An antibody Fv against bacterial thioredoxin: review of a variant series

The starting design is an antibody Fv that sits on bacterial thioredoxin mainly through its heavy chain (HC), with a smaller contribution from its light chain (LC). All structures and outcomes here are computed rather than measured, with each swap judged by how a prediction of the complex rates the interface.

Target sequence: MAENVLEFTDANFQSEVLEASEPVLVDFWAPWCGPCKMMMPTIEEIASDYSGRVRVGKLNTDENPGIASASSISAIPTVKLYKGGQVVETFVGVTPKERFAASLDSQL

Starting design: VH: QVQLVQSGAEVKKPGASVKVSCKASGYSIDDDNIHWVRQAPGQGLEWMGYIDPLYDYTKYNEKFKGKATMTSDTSASTAYMELSSLRSDDTAVYYCARNLSDSLALAYWGQGTTVTVSS VL: DIVMTQSPSTLSASVGDRVTITCKASQSINRHLAWYQQKPGKAPKLLISDASTLQSGVPSRFSGSGSGTEFTLTISSLQPDDFATYFCQQAQGVPLTFGQGTKLEIK

Structure prediction before any mutation:
């Protein structure tokens, strides 16, 4: 899990996500969320497939309420794709790998 | 089908501690989260925190940090909550509960454990 | 913390009445609201999740509505089994917070 999936926090979000030169896929989740956990293997596969081209990580909304609020997270799982410090796509709910791949391919 | 069975009532003196248990049946405790909620006599419900046994993750309501310690034993399908340095205003019924899979609504509740702290 | 405010605190009604209980949130919680029934000496029972989703085994005379900051629980035709205390709870995020309760009494 840790090899290609980064941990984003209130403390590192600016530098690791907003200031990144590559596209960044952020998985907003929490330990209480069953569907969030079901989607972890998909996020890991995406991180592996796009290693070196896309930065992929997750943010625990229970521990990082600042970024969760600033990102307007109203339901989890939610995945947001950042490019150039801006959200270019938002995925709400359990999302199949193919939808992530299509969006990432369009941004590369 | 899902049942949460809690340990029995406790009477304690100020300064003591108590450990309440919550045994799960009908599902493995490591598959889901256990929340703890208290209700003082004649009062409403206060959320104390939750534990995710699978990820060994605990989130406390800030009010209860230092007062409550939540642990689990997955081999016994049991969650625990320990209350330390008991005071008379810790007198309450303490519930364990499980959230719905995709919501923080609490669908399954233990029967409650009454803790009475008297001098 | 998101403050949940219920009204009324006590409601007296007769069997057959339509009753409505209101819950207000201090900020938007979208539709992430739950309603509970609690009888003396027993644990709360979840009636409604996501503002309007009736839980299995709950009679259809119970309904919920609302979004954002204002929510209602309605019992369309009050039955003897419905005399209890009712709580709302925001399910938007931790810390979870509950309304102070509405005691529904028979008159």
């Amino acid at each position: 899990m840790a090899e290609n999936v980064l941990e984003f926090t209130d403390a590192n979000f600016q530098s690791e996500v907003l200031e990144a030169s590559e596209p960044v896929l952020v998985d907003f989740w929490a330990p209480w969320c069953g569907p969030c956990k079901m989607m972890m293997p998909t996020i890991e596969e995406i991180a592996s497939d796009y290693s070196g081209r896309v930065r992929v990580g997750k943010l625990n909304t229970d521990e990082n309420p600042g970024i969760a609020s600033a990102s307007s997270i109203s339901a989890i799982p939610t995945v947001k794709l950042y490019k150039g410090g801006q959200v270019v796509e938002t995925f709400v709910g359990v999302t199949p790998k193919e939808r992530f791949a299509a969006s990432l391919d369009s941004q590369l | 089908q899902v049942q949460l069975v809690q340990s029995g009532a406790e009477v304690k003196k100020p300064g003591a501690s108590v450990k309440v248990s919550c045994k799960a049946s009908g599902y493995s405790i490591d598959d889901d989260n256990i929340h703890w909620v208290r209700q003082a006599p004649g009062q409403g419900l206060e959320w104390m925190g939750y534990i995710d046994p699978l990820y060994d993750y605990t989130k406390y309501n800030e009010k209860f940090k230092g007062k409550a310690t939540m642990t689990s034993d997955t081999s016994a399908s049991t969650a625990y909550m320990e209350l330390s340095s008991l005071r008379s205003d810790d007198t309450a019924v303490y519930y364990c509960a499980r959230n719905l899979s995709d919501s923080l609504a609490l669908a399954y509740w233990g029967q409650g454990t009454t803790v009475t702290v008297s001098s | 913390d998101i403050v949940m405010t219920q009204s009324p605190s006590t409601l007296s009604a007769s069997v057959g009445d339509r009753v409505t209980i209101t819950c207000k949130a201090s900020q938007s919680i979208n539709r992430h609201l739950a309603w509970y029934q609690q009888k003396p000496g027993k644990a709360p029972k979840l009636l409604i999740s996501d503002a309007s989703t009736l839980q299995s085994g709950v009679p259809s005379r119970f309904s919920g509505s609302g979004s954002g900051t204002e929510f209602t629980l309605t019992i369309s035709s009050l039955q003897p089994d419905d005399f209890a205390t009712y709580f709302c709870q925001q399910a938007q995020g931790v810390p979870l917070t509950f309304g102070q309760g509405t005691k529904l009494e028979i008159k």

Numbering is sequential along each chain, and residues without an HC or LC label belong to the target. HC N33, HC Y50, HC N99 and HC L104 gather around W32, in a target loop. HC CDR2 covers P31 and reaches K37, D62 and E63, while HC CDR3 meets the helix at G34 and P35. The LC touches D62 and S74. Each design is compared with its parent, the best design up to that point.

The first design carries HC N99W, replacing an asparagine that hydrogen-bonds to the backbone of W32. It ranks far worse than the parent. No reliable pose emerges, but an indole probably cannot fit where the small amide reaches the backbone.

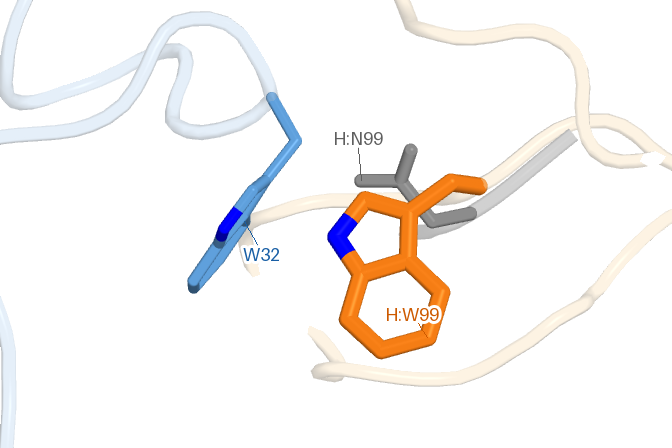
HC N99W overlaid on the parent's pose beside W32, with the old side chain gray, the new one orange and the target blue. In every panel, a dashed line is a polar contact in that particular model; only those that persist from model to model count as bonds in the text.

HC Y55E and HC L104Y together change a tyrosine lying against K37 and a leucine lying against W32. The pair is predicted to be strongly deleterious. The Fv cannot be placed with confidence, and this design does not separate the two effects.

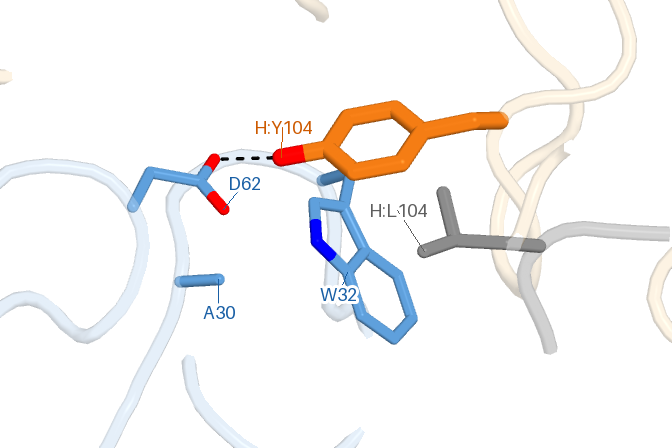
HC L104Y with target A30, W32 and D62.

HC K59P replaces a lysine that rests on D62 and hydrogen-bonds to its backbone. The swap is computed to be highly unfavorable. The pose is uncertain, though proline cannot donate that bond and may also distort its own strand.

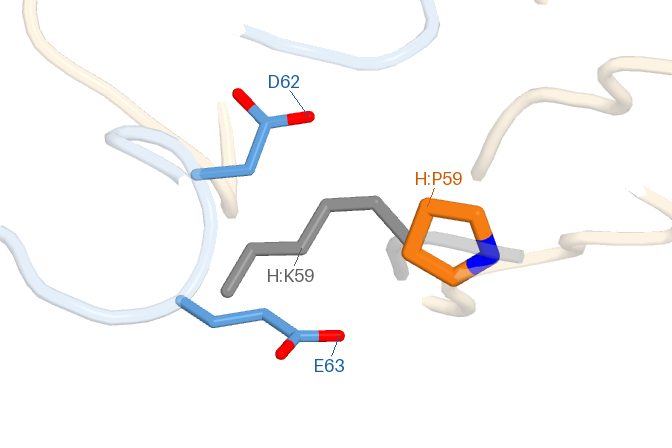
HC K59P near target D62 and E63.

HC L104R puts arginine in place of the leucine against W32. This is predicted to destabilize the complex severely. No dependable arrangement results, and a likely cause is the cost of burying a charge beside the indole.

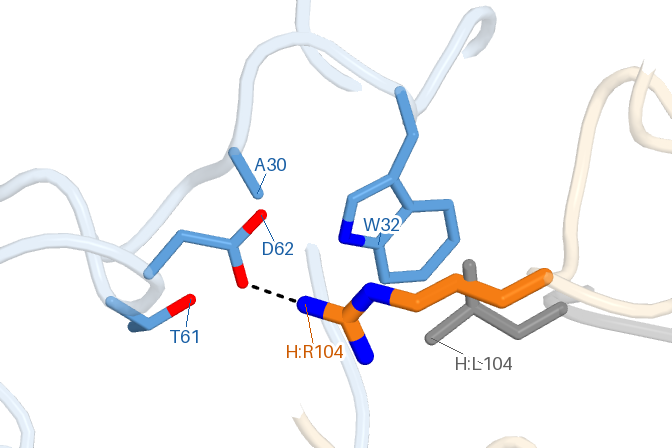
HC L104R among target A30, W32, T61 and D62.

In HC Y57R, the outgoing tyrosine contacts P31 and E63 and hydrogen-bonds to the latter. The design ranks far worse and has no settled pose. Arginine could in principle pair with E63, but it apparently does not make up for the ring and its hydroxyl.

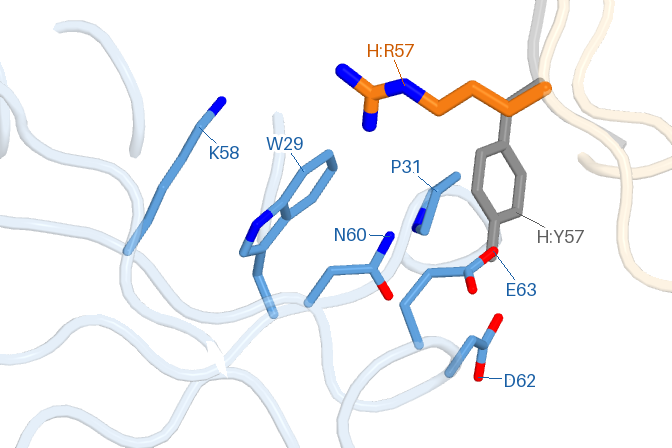
HC Y57R on the parent's pose, with target W29, P31, K58, N60, D62 and E63.

The next design combines HC Y50N with HC L104I. The tyrosine touches P31, W32 and D62 and hydrogen-bonds to D62, while the leucine flanks W32. Together the swaps are predicted to be very damaging. Both could loosen the fit around W32, but the geometry is unresolved and neither can be blamed alone.

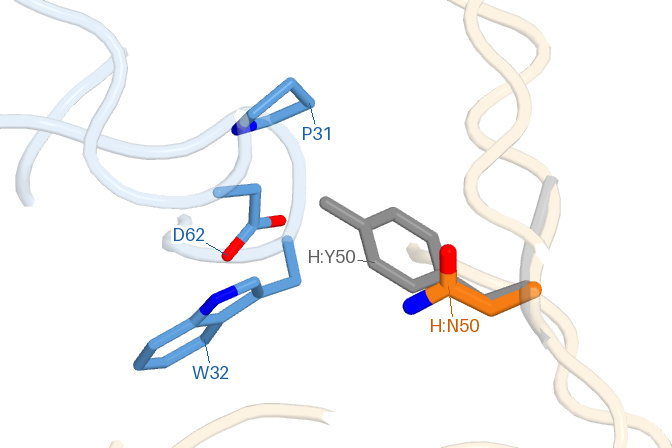
HC Y50N on the parent's pose, with target P31, W32 and D62.

LC H32F exchanges a histidine that hydrogen-bonds to the backbone of S74. The prediction is strongly deleterious, with no trustworthy placement. Phenylalanine keeps a ring but has no polar atoms, which suggests that the hydrogen bond matters.

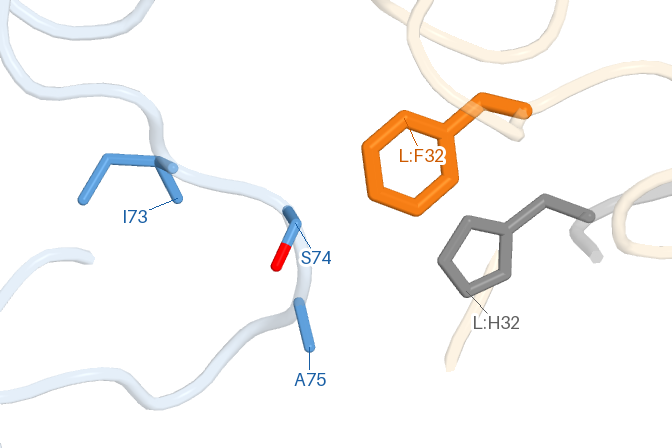
LC H32F beside target I73, S74 and A75.

HC L104F with LC H32D alters both the leucine on W32 and the histidine bonded to S74. This combination ranks far below the parent and leaves the docking in doubt. Phenylalanine may crowd W32 and aspartate may fail to reproduce the bond, but their shares are unknown.

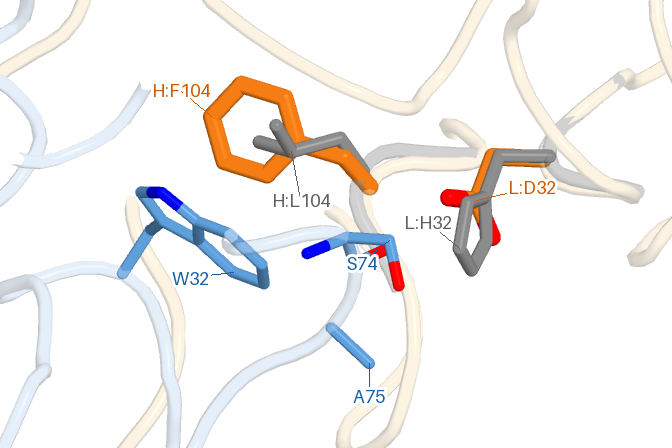
HC L104F and LC H32D on the parent's pose, with target W32, S74 and A75.

LC Q92T shortens a glutamine that only grazes I73 and S74. It is predicted to be neutral, and the parent stays. Threonine makes no consistent target contact, so this position seems to contribute little.

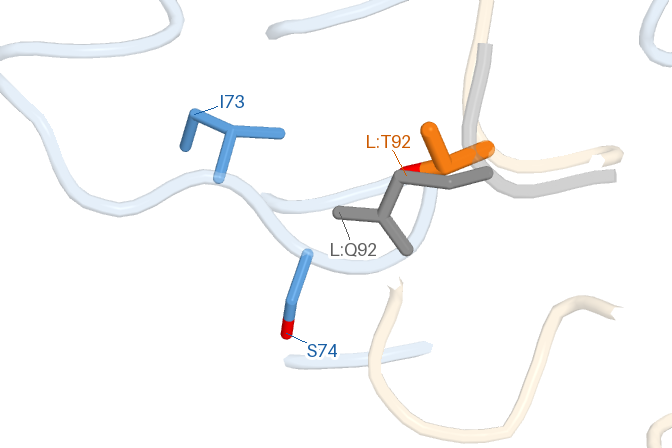
LC Q92T near target I73 and S74.

HC D102H and LC V94L replace an aspartate against P35 and a valine against D62. The result is computed to be highly unfavorable. Both new side chains are larger and could crowd the target, but without a credible pose the cause remains open.

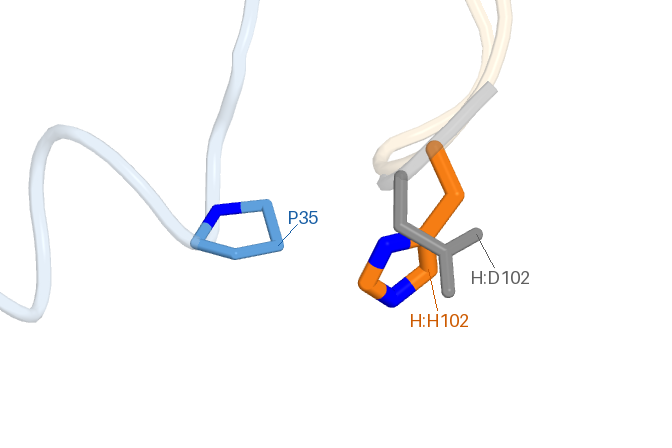
HC D102H next to target P35.

HC N33A trims an asparagine that touches W32 and hydrogen-bonds to its backbone. The swap is predicted to be strongly beneficial, and this design becomes the parent. Alanine gives up the bond but still touches W32. Nearby, HC D31 gains a backbone hydrogen bond to K37, and HC L54 comes against that lysine too. HC K59 no longer rests on D62, though it keeps its backbone bond there and forms a salt bridge with E63. A polar amide beside the indole may have cost more than its bond returned.

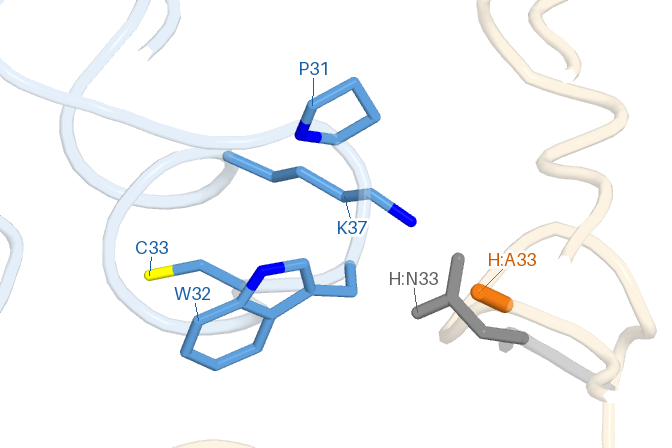
HC N33A with target P31, W32, C33 and K37.

On this parent, HC Y57V removes the ring that spans P31 and E63 and bonds to E63. The design ranks worse. Valine retains P31 but loses E63 entirely, probably because it is too short and has no hydrogen-bond donor in its side chain.

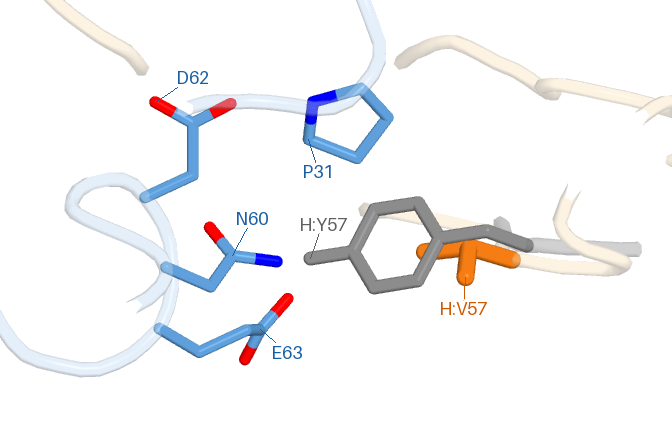
HC Y57V with target P31, N60, D62 and E63.

HC D52Y replaces an aspartate that touches P31 and forms a salt bridge with K37. It is predicted to destabilize the complex. The tyrosine contacts both residues, and HC Y57 gains a hydrogen bond to N60. However, the salt bridge is gone, HC L54 loses K37, and HC Y55 loses both P31 and K37. The bulky ring appears to displace its neighbors.

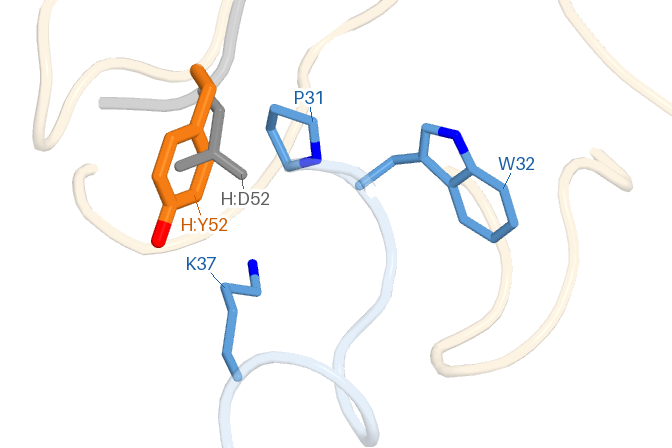
HC D52Y beside target P31, W32 and K37.

HC K59F changes the lysine that bonds to the D62 backbone and pairs with E63. The swap is predicted to be very damaging, and no clear pose is found. Like proline, phenylalanine offers neither a positive charge nor a side-chain donor, which this acidic patch seems to need.

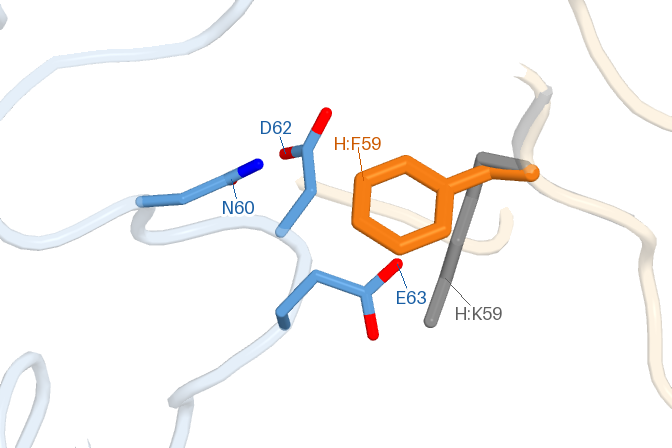
HC K59F on the parent's pose, with target N60, D62 and E63.

HC Y57R now appears alongside the inherited HC A33, again replacing the tyrosine on P31 and E63. It is computed to be unfavorable, though by a smaller margin than before. Arginine touches P31 without engaging E63, and HC Y55 slips off P31. As with valine, losing E63 is a plausible cause.

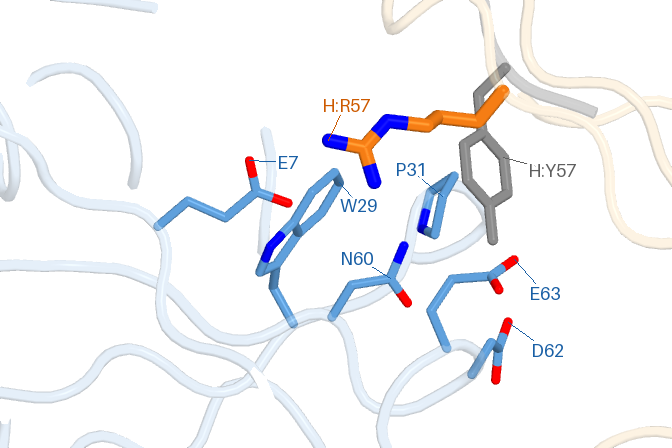
HC Y57R with target E7, W29, P31, N60, D62 and E63.

HC A33V enlarges the alanine against W32. It is predicted to be tolerated, ranking about level with the parent, so alanine is kept. Valine reaches P31 as well as W32, but HC D31 and HC L54 let go of K37, and HC Y55 loses a contact with W29. These changes may cancel out. Since valine is close to asparagine in size, the earlier gain at this position may owe more to nonpolar character than to smallness.

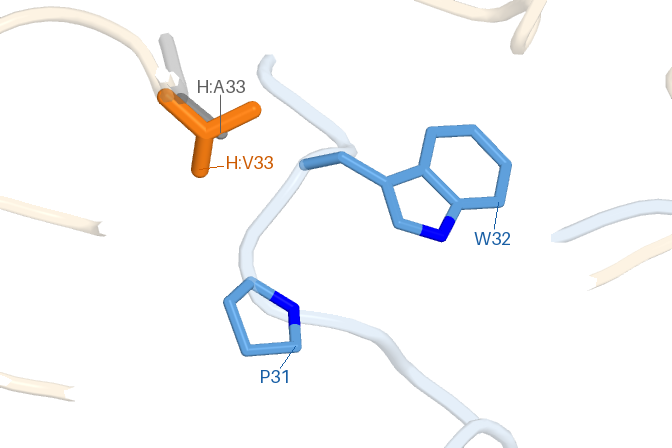
HC A33V against target P31 and W32.

HC D52S and HC Y55E change the aspartate that touches P31 and pairs with K37, and the tyrosine lying across W29, P31 and K37. The design ranks better and becomes the parent. Serine only brushes P31 and K37, glutamate keeps the tyrosine's partners, and HC L54 loses K37. Moving the negative charge may suit the lysine, although no replacement salt bridge is seen. The contacts do not clearly explain the gain, and neither swap can take the credit alone. The result does point suspicion at HC L104Y in the earlier pairing with HC Y55E, though the background differs.

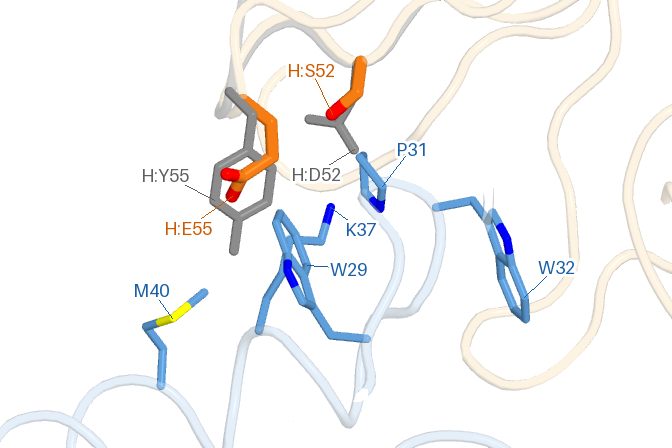
HC D52S and HC Y55E with target W29, P31, W32, K37 and M40.

HC S101F replaces a serine whose backbone hydrogen-bonds to the backbone of G34. The swap is predicted to be advantageous and is carried forward. The bond survives, and the new ring lies against G34, P35 and M38. It probably helps by covering a nonpolar patch of the helix that serine leaves open.

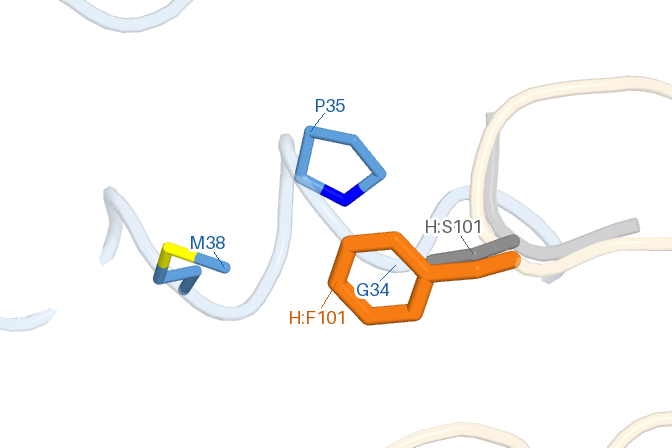
HC S101F with target G34, P35 and M38.

The best design overall carries HC N33A, HC D52S, HC Y55E and HC S101F, with the LC unchanged. It ranks far better than the start, and its interface is predicted with confidence.

Final design: VH: QVQLVQSGAEVKKPGASVKVSCKASGYSIDDDAIHWVRQAPGQGLEWMGYISPLEDYTKYNEKFKGKATMTSDTSASTAYMELSSLRSDDTAVYYCARNLFDSLALAYWGQGTTVTVSS VL: DIVMTQSPSTLSASVGDRVTITCKASQSINRHLAWYQQKPGKAPKLLISDASTLQSGVPSRFSGSGSGTEFTLTISSLQPDDFATYFCQQAQGVPLTFGQGTKLEIK

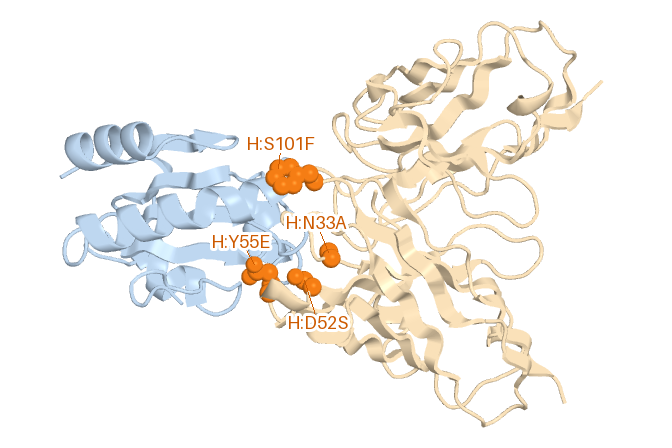
The whole final complex, with the target pale blue, the binder pale orange and the side chains that differ from the start as orange spheres.

The predictions favor a binder that surrounds W32 with close-fitting, largely nonpolar side chains: alanine or valine at HC 33, leucine at HC 104 and tyrosine at HC 50, although that tyrosine is only varied as part of a pair. They also favor keeping the polar side chains that reach the target backbone, HC N99 at W32 and LC H32 at S74. The acidic D62 and E63 patch is best served by tyrosine at HC 57 and lysine at HC 59. On the helix, phenylalanine at HC 101 suits G34, P35 and M38, while serine at HC 52 together with glutamate at HC 55 suits the region around K37. LC 92 appears to matter little.

The predictions argue against large aromatics at HC 52 or HC 99, arginine at HC 104, and swaps that give up the hydrogen bonds of HC 57, HC 59 or LC 32. Other replacements at HC 104, and larger residues at HC 102 and LC 94, deserve caution, though the evidence against them comes only from paired swaps.